# A nanobody against a bacterial hydrolase, residue by residue

The starting design was a 113-residue nanobody, modelled against helices and loops of DJ90_1065, a putative metal-dependent hydrolase from bacteria. Every structure here was computer-generated, and every effect on binding was predicted from those structures rather than measured.

The target: MDYRYPIGKFEFTGKISTAQREQWIREIETLPARMRQAVEGLSEDQLNLPYREGGWTLRQVVHHVADSHINAYTRFKLALTEDNPTIRPYFEDRWAELPDSMADIGVSLALLEALHQRWVILLKALSEADYERTFQHPESGTTTSLAYNLGTYAWHGNHHLAHITSLRTRLVL

The starting nanobody: EVQLVESGGGVVQPGGSLRLSCVASRILSSEYMMAWYRQTPGNQRDWLATIISDGRTFYADSVKGRFTVSRDNAKNTVYLQMNSLRPEDTALYYCRDVYRLYWGQGTLVTVSS

Modelled complex:
């Protein structure tokens, strides 16, 4: 039982097909509704439960998904408008401790809904050549394609959704 | 395998108190999440309270302020202190090891005049 990676880590090798990209876009498109459903009926105390020992609370998980996907959306736009731009990473653990990560989850659920609507409009309009565009991570110098990043964030949404749903299952909620 | 044994149930008048115990036969890890539930006939088990290994506690709204979960690590025991009991608290009470997915056998609490 791996509570940190309930659906495993993101791994992909080889060419990313059109069909694969379409599946990942559908996963991104449905995530806000699936997240809202996963937290439905949870009390304030239940939202403050950690999803595992030493892990974030369910509340922090919801706010983190919003923070993470704002950054991912921005990186898509930078890579589409600049030539291999260097993106700015962020300290997700430190962001999760800021006061707005203790707020009502409704604000981040609403944010995810609006963000993903715009994101999906963009993602569906991109050509194959657009998905080959890249950005660069400053620490490693690693170049990441938008096609690979699409899969990463389809997985990332499902990954954190599973933190919530697996705790609900373990707690019989 | 971990066995969980609840005890401390009984008959009590409204307004009274009981302390339930949940003893684990083995504790093989310092990491745990232990929870209390109750069940009335024909209904699902209701989550009441959780305690995690760092000492934080969490409560259902229906029992917050009346029930307190605690632990004695030396005895491998988790407690549920139930105060200001009401007839609607009558139920079979279970503890659960949330990470290992084990249930105890349950202990009956009856609140009646």
């Amino acid at each position: 039982m791996d509570y940190r990676y309930p659906i495993g880590k993101f791994e992909f090798t080889g060419k990313i097909s059109t069909a694969q990209r379409e599946q990942w876009i559908r996963e991104i498109e449905t995530l806000p509704a699936r997240m809202r459903q996963a937290v439905e009926g949870l009390s304030e105390d239940q939202l403050n439960l950690p999803y595992r020992e030493g892990g974030w609370t369910l509340r922090q998980v919801v706010h983190h998904v919003a923070d993470s996907h704002i950054n991912a959306y921005t990186r898509f736009k930078l890579a589409l408008t600049e030539d291999n731009p260097t993106i700015r990473p962020y300290f997700e653990d430190r962001w999760a401790e800021l006061p707005d990560s203790m707020a009502d989850i409704g604000v981040s659920l609403a944010l995810l809904e609006a963000l993903h609507q715009r994101w999906v409009i963009l993602l569906k309009a991109l050509s194959e050549a657009d998905y080959e565009r890249t950005f660069q991570h400053p620490e490693s110098g690693t170049t990441t394609s938008l096609a690979y990043n699409l899969g990463t964030y389809a997985w990332h949404g499902n990954h954190h959704l599973a933190h919530i749903t697996s705790l609900r299952t373990r707690l019989v909620l | 395998e971990v066995q969980l044994v609840e005890s401390g149930g009984g008959v009590v008048q409204p307004g009274g108190s009981l302390r339930l115990s949940c003893v684990a036969s083995r504790i093989l890890s310092s990491e745990y999440m232990m929870a209390w539930y109750r069940q009335t006939p024909g209904n699902q088990r209701d989550w009441l309270a959780t305690i995690i290994s760092d000492g934080r506690t969490f409560y259902a709204d229906s029992v917050k302020g009346r029930f307190t979960v605690s632990r004695d690590n030396a005895k491998n025991t988790v407690y549920l202190q139930m105060n200001s009991l009401r007839p609607e608290d009558t139920a079979l009470y279970y503890c659960r090891d949330v990470y290992r997915l084990y249930w105890g056998q349950g202990t009956l609490v009856t609140v009646s005049s």

We'll number each chain sequentially, without an antibody scheme. The binder's CDR2 loop lay along target D45, N48, L49 and P50. CDR3 covered target R170 and L171, all three CDRs reached target E53, and the framework's Y37, W47 and W103 met the target's C-terminal end.

## The loops around target P50 and R170

Here's what I52F did to this binder: it sharply lowered predicted affinity. I52, in CDR2, had rested against target P50, and with phenylalanine the nanobody could not be placed reliably. The ring may have been too bulky.

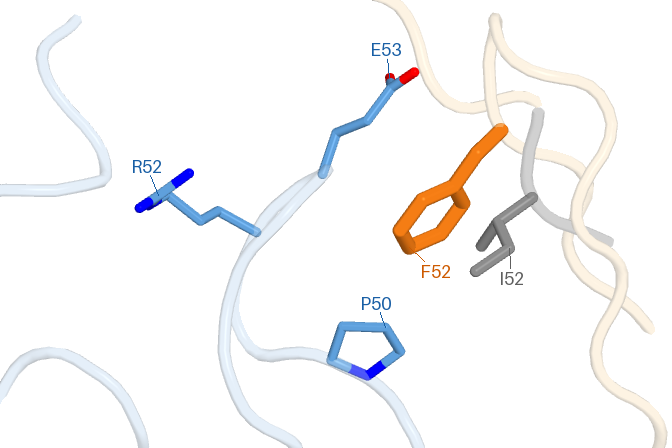
I52F near target P50, R52 and E53, with the old side chain gray, the new one orange and target residues blue. Only one of the repeated predictions is pictured each time, with dashes for its possible hydrogen bonds; the text follows the consensus of the predictions, so the two can differ.

Applied to the running best, still the starting design, L101W strongly disfavored predicted binding. This CDR3 leucine had leaned on target R170. Tryptophan gave no dependable complex, perhaps because its broad, rigid ring fitted poorly there.

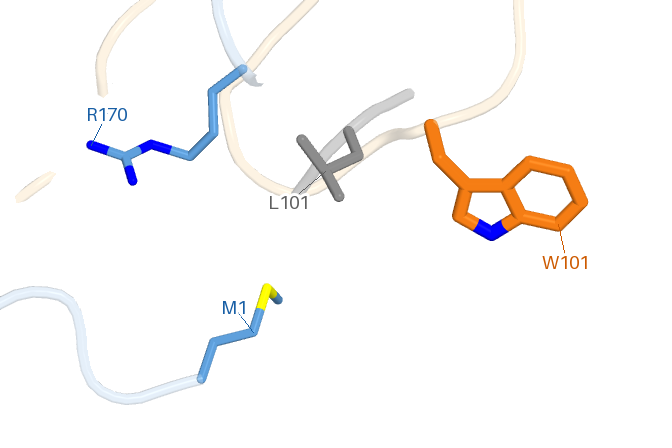
L101W overlaid on the earlier pose, beside target M1 and R170.

With R96Y, the binder was predicted to fall far short of the running best. R96, in CDR3, had hydrogen-bonded to the backbone of target R170. The new design's position was uncertain; tyrosine probably could not reproduce arginine's flexible reach.

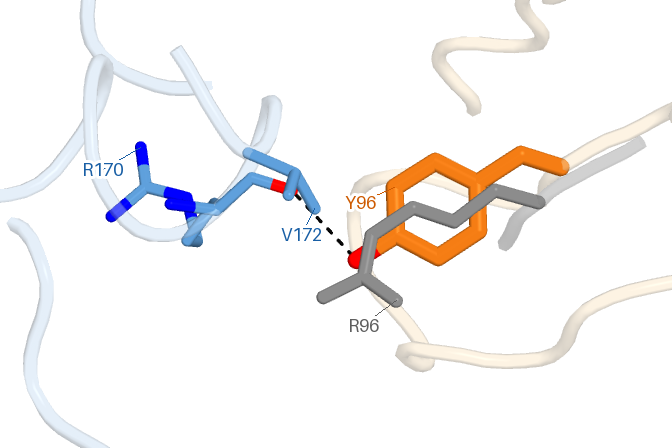
R96Y beside target R170 and V172.

The design carrying S29F and L101G was expected to bind more weakly than the running best. CDR1 position 29 had no lasting contact either way, while glycine gave up the packing on target R170. Contacts with target E53 also shifted, from binder E31 and Y99 toward the backbone of M33 and S53. Losing leucine plausibly hurt, but neither mutation was tested alone.

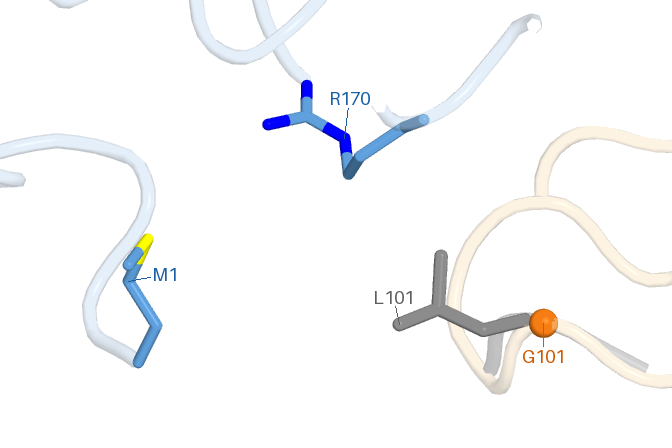
L101G beside target M1 and R170.

What did S53P and F58E do together? They greatly lowered predicted affinity. In CDR2, S53 had hydrogen-bonded to target E53, and F58 had covered target N48 and L49. No convincing arrangement remained. Proline removes hydrogen-bond donors and glutamate puts charge in place of an aromatic face, so either could have been responsible.

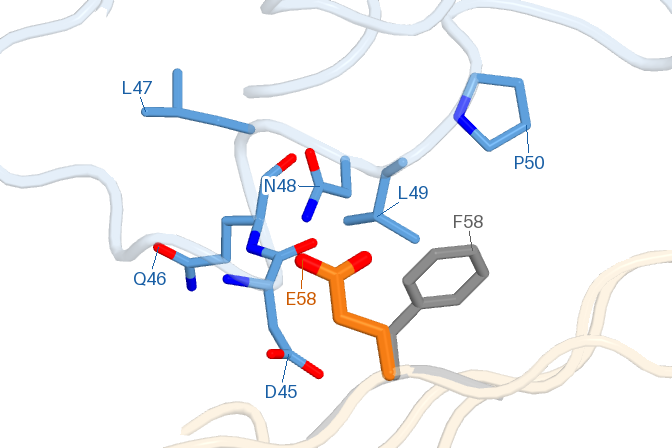
F58E overlaid on the earlier pose, along target D45 through P50.

## CDR1 and the aromatic contacts

Applied to the running best, Y32F favored predicted binding and was carried forward. This CDR1 ring only grazed target E53, with or without its hydroxyl, so the contacts don't explain the gain.

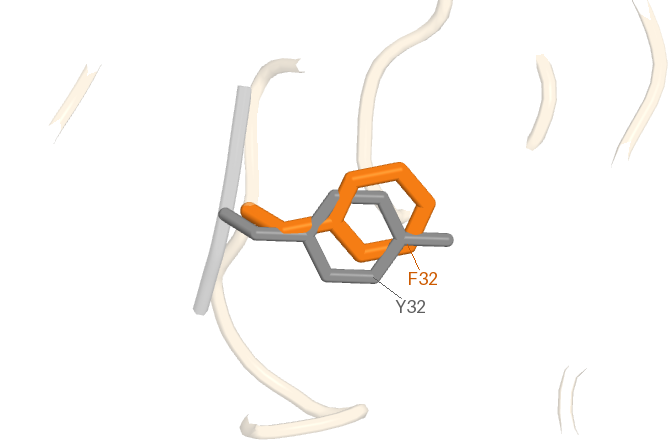
Y32F, with no target residue near enough to draw.

Given E31K and R96W, the binder was predicted to badly underperform the new running best. Binder E31 had packed on target E53, while R96 had bonded to target R170's backbone and touched V172. Lysine might seem suited to an acidic neighbor, yet no reliable complex emerged. The earlier R96Y result makes the loss of arginine the likelier cause.

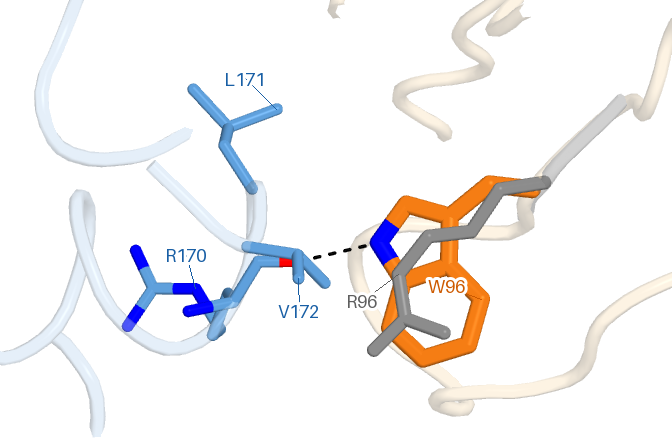
R96W beside target R170, L171 and V172.

The F58W design was modelled as binding more weakly than the running best. Tryptophan hydrogen-bonded to target N48's backbone and reached P50, but left D45. Meanwhile binder I52 moved from target P50 to E53, and binder D54 came near that same glutamate. Repulsion between the acids may have helped outweigh the new bond.

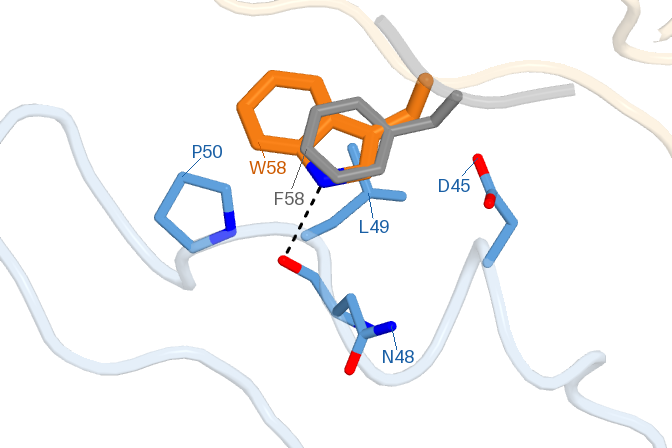
F58W among target D45, N48, L49 and P50.

Here's what Y59F with Y99F did: the pair lowered predicted affinity. CDR2 position 59 kept its backbone bond to target D45. In CDR3, F99 stayed on target Y3 and touched R52 but lost its packing and hydrogen bonds with E53, and binder M33 left target L171. That suggests a role for Y99's hydroxyl, without isolating it.

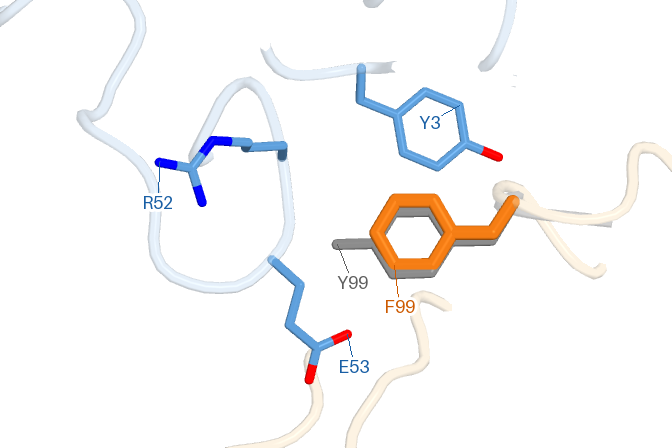
Y99F beside target Y3, R52 and E53.

Applied together, S30L and L101F heavily disfavored computed binding. CDR1 position 30 lost its faint touch on target E53, while F101 still lay against target R170. Binder F58 traded target D45 for P50. These modest shifts don't readily explain so large a drop.

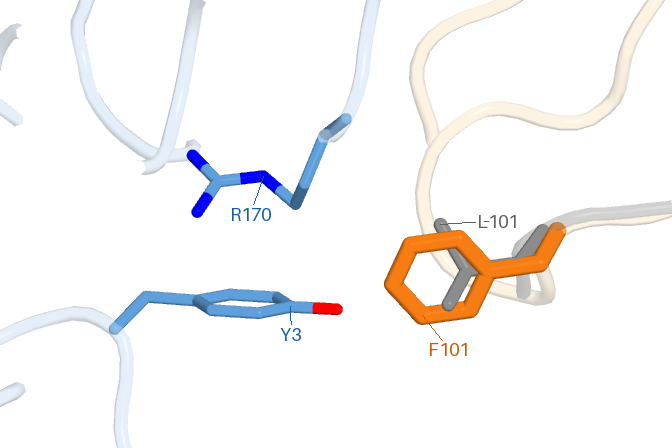
L101F beside target Y3 and R170.

## The rim and the neighborhood of target E53

With S30N, the binder was predicted to perform much like the running best, and the mutation was not kept. Serine and asparagine, both small and polar, merely brushed target E53, so probably little was at stake.

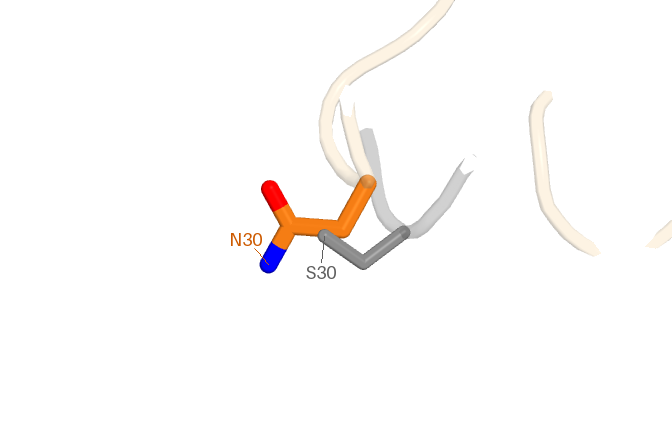
S30N, with no target residue within drawing range.

The design with T50I and I52R was expected to bind far more weakly than the running best. These CDR2 positions had sat against target L49 and P50, respectively, and the mutant found no trustworthy placement. A long, charged arginine may suit that nonpolar patch poorly, though added bulk at binder position 50 could also have mattered.

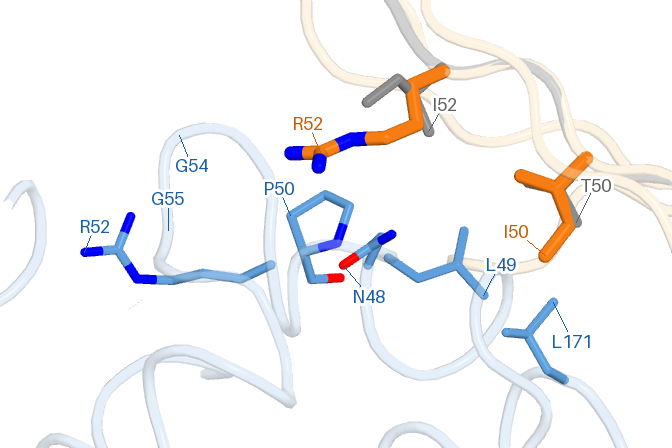
T50I and I52R overlaid on the earlier pose, near target N48, L49, P50 and R52.

And F32D with Y99F? They cut predicted affinity steeply. Binder F32 had scarcely met target E53, whereas Y99 had hydrogen-bonded to it. The new complex was too uncertain to read. Aspartate might have unsettled CDR1 or repelled that glutamate, on top of any cost from the missing hydroxyl.

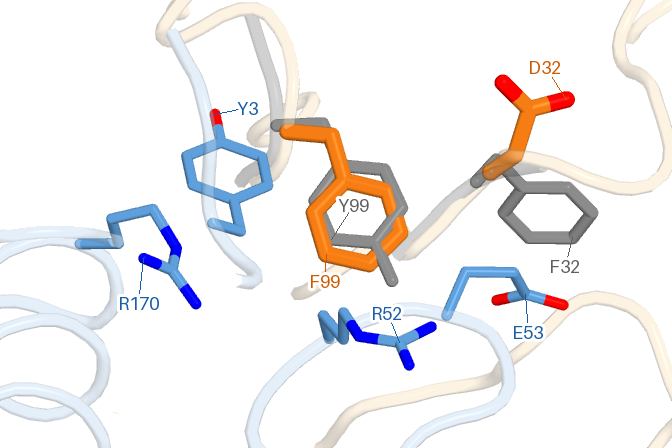
F32D and Y99F with target Y3, R52, E53 and R170.

Applied to the running best, T57S was roughly neutral for predicted binding and was left behind. Removing this CDR2 methyl group cost only a glancing contact with target D45, which apparently contributed little.

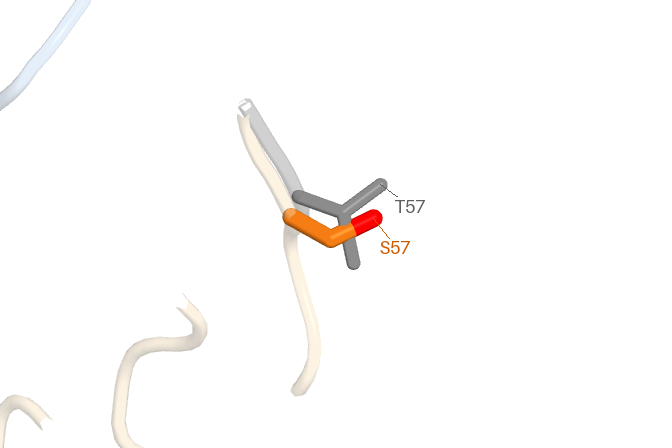
T57S, with no target residue close enough to show.

With L101F alone, the binder was predicted to trail the running best by a wide margin, so this mutation could account for the earlier drop with S30L. Both side chains touched target R170, leaving no clear explanation in the contacts. Taken with L101W, the result suggests that aromatic rings fit this position poorly.

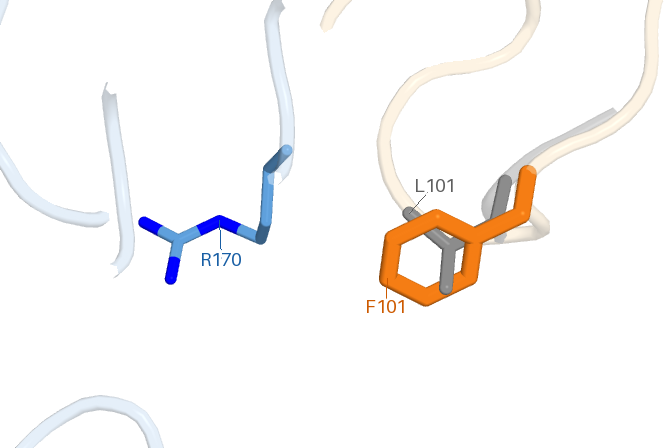
L101F beside target R170.

## The surface from target N48 to L171

The M33W design was predicted to bind more strongly than the running best, and replaced it. This CDR1 methionine had contacted target L167 and L171. Tryptophan kept L167, left L171, spread onto target P50 and R52, and hydrogen-bonded to E53. Bridging these stretches of the target apparently outweighed losing binder Y99's backbone bond to target Y3 and binder L101's packing on target R170.

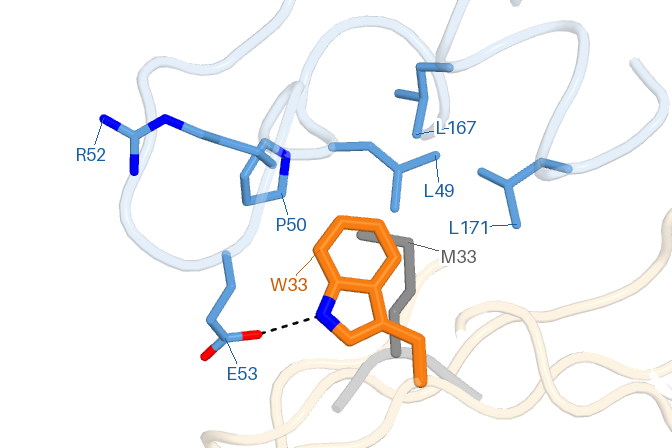
M33W among target L49, P50, R52, E53, L167 and L171.

Here's what F58W did with W33 present: it left predicted affinity about unchanged, so the running best stood. W58 again bonded to target N48's backbone and lay on L49 and P50. Binder W33, W47 and I52 gained packing on target L171, L49 and E53, respectively. But I52 left target P50, and the hydrogen bonds from W33 to target E53 and from Y59 to target D45 disappeared. Gains and losses seemingly cancelled.

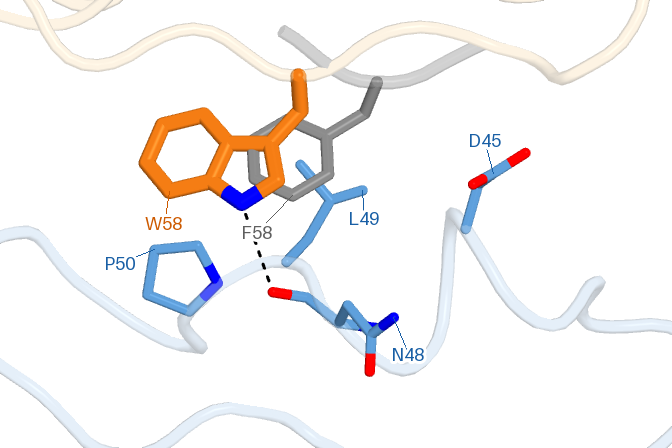
F58W beside target D45, N48, L49 and P50.

Applied to the running best, R56K with F58W favored predicted binding, and both were kept. W58 made the same contacts as before, with similar changes around it, and W33 packed on target E53 instead of hydrogen-bonding to it. In CDR2, R56 had skimmed target P50, while K56 had no persistent contact. Since F58W alone was about neutral, lysine appears to have tipped the balance, though the contacts don't show how.

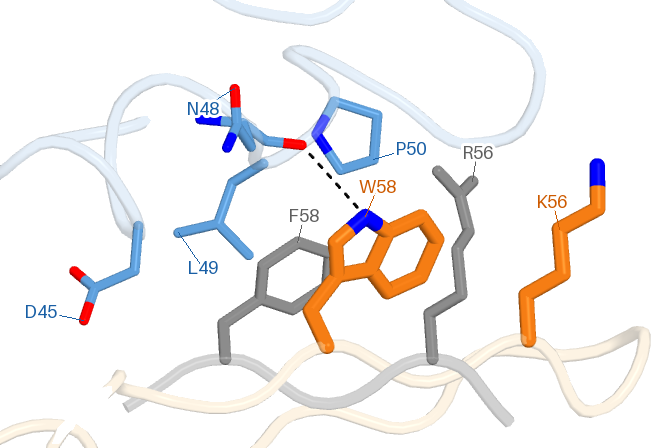
R56K and F58W with target D45, N48, L49 and P50.

## The whole interface

The best design overall carried Y32F, M33W, R56K and F58W. It was predicted to bind far better than the starting nanobody, with a confidently modelled interface.

Its sequence: EVQLVESGGGVVQPGGSLRLSCVASRILSSEFWMAWYRQTPGNQRDWLATIISDGKTWYADSVKGRFTVSRDNAKNTVYLQMNSLRPEDTALYYCRDVYRLYWGQGTLVTVSS

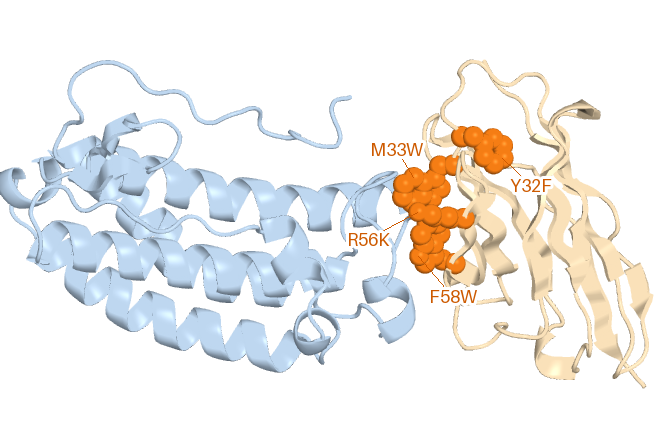
The final complex, with the target pale blue, the binder pale orange and the mutated side chains as orange spheres.

So what does this target want? The predictions favor tryptophan at binder position 33, spanning target P50, R52, E53, L167 and L171. They favor keeping R96 for its bond to target R170's backbone, aliphatic side chains at binder positions 52 and 101, and probably the hydroxyls of S53 and Y99 facing target E53. Binder Y37, W47, V98 and W103 also carried the interface, but were never varied.

Phenylalanine was preferred at binder position 32, for reasons the contacts leave open, and tryptophan at 58 came out ahead only alongside W33 and K56. The predictions argue against the aromatic replacements tried at 52, 96 and 101 and, less certainly because they came in pairs, against proline at 53 or new charges at 32, 52 and 58.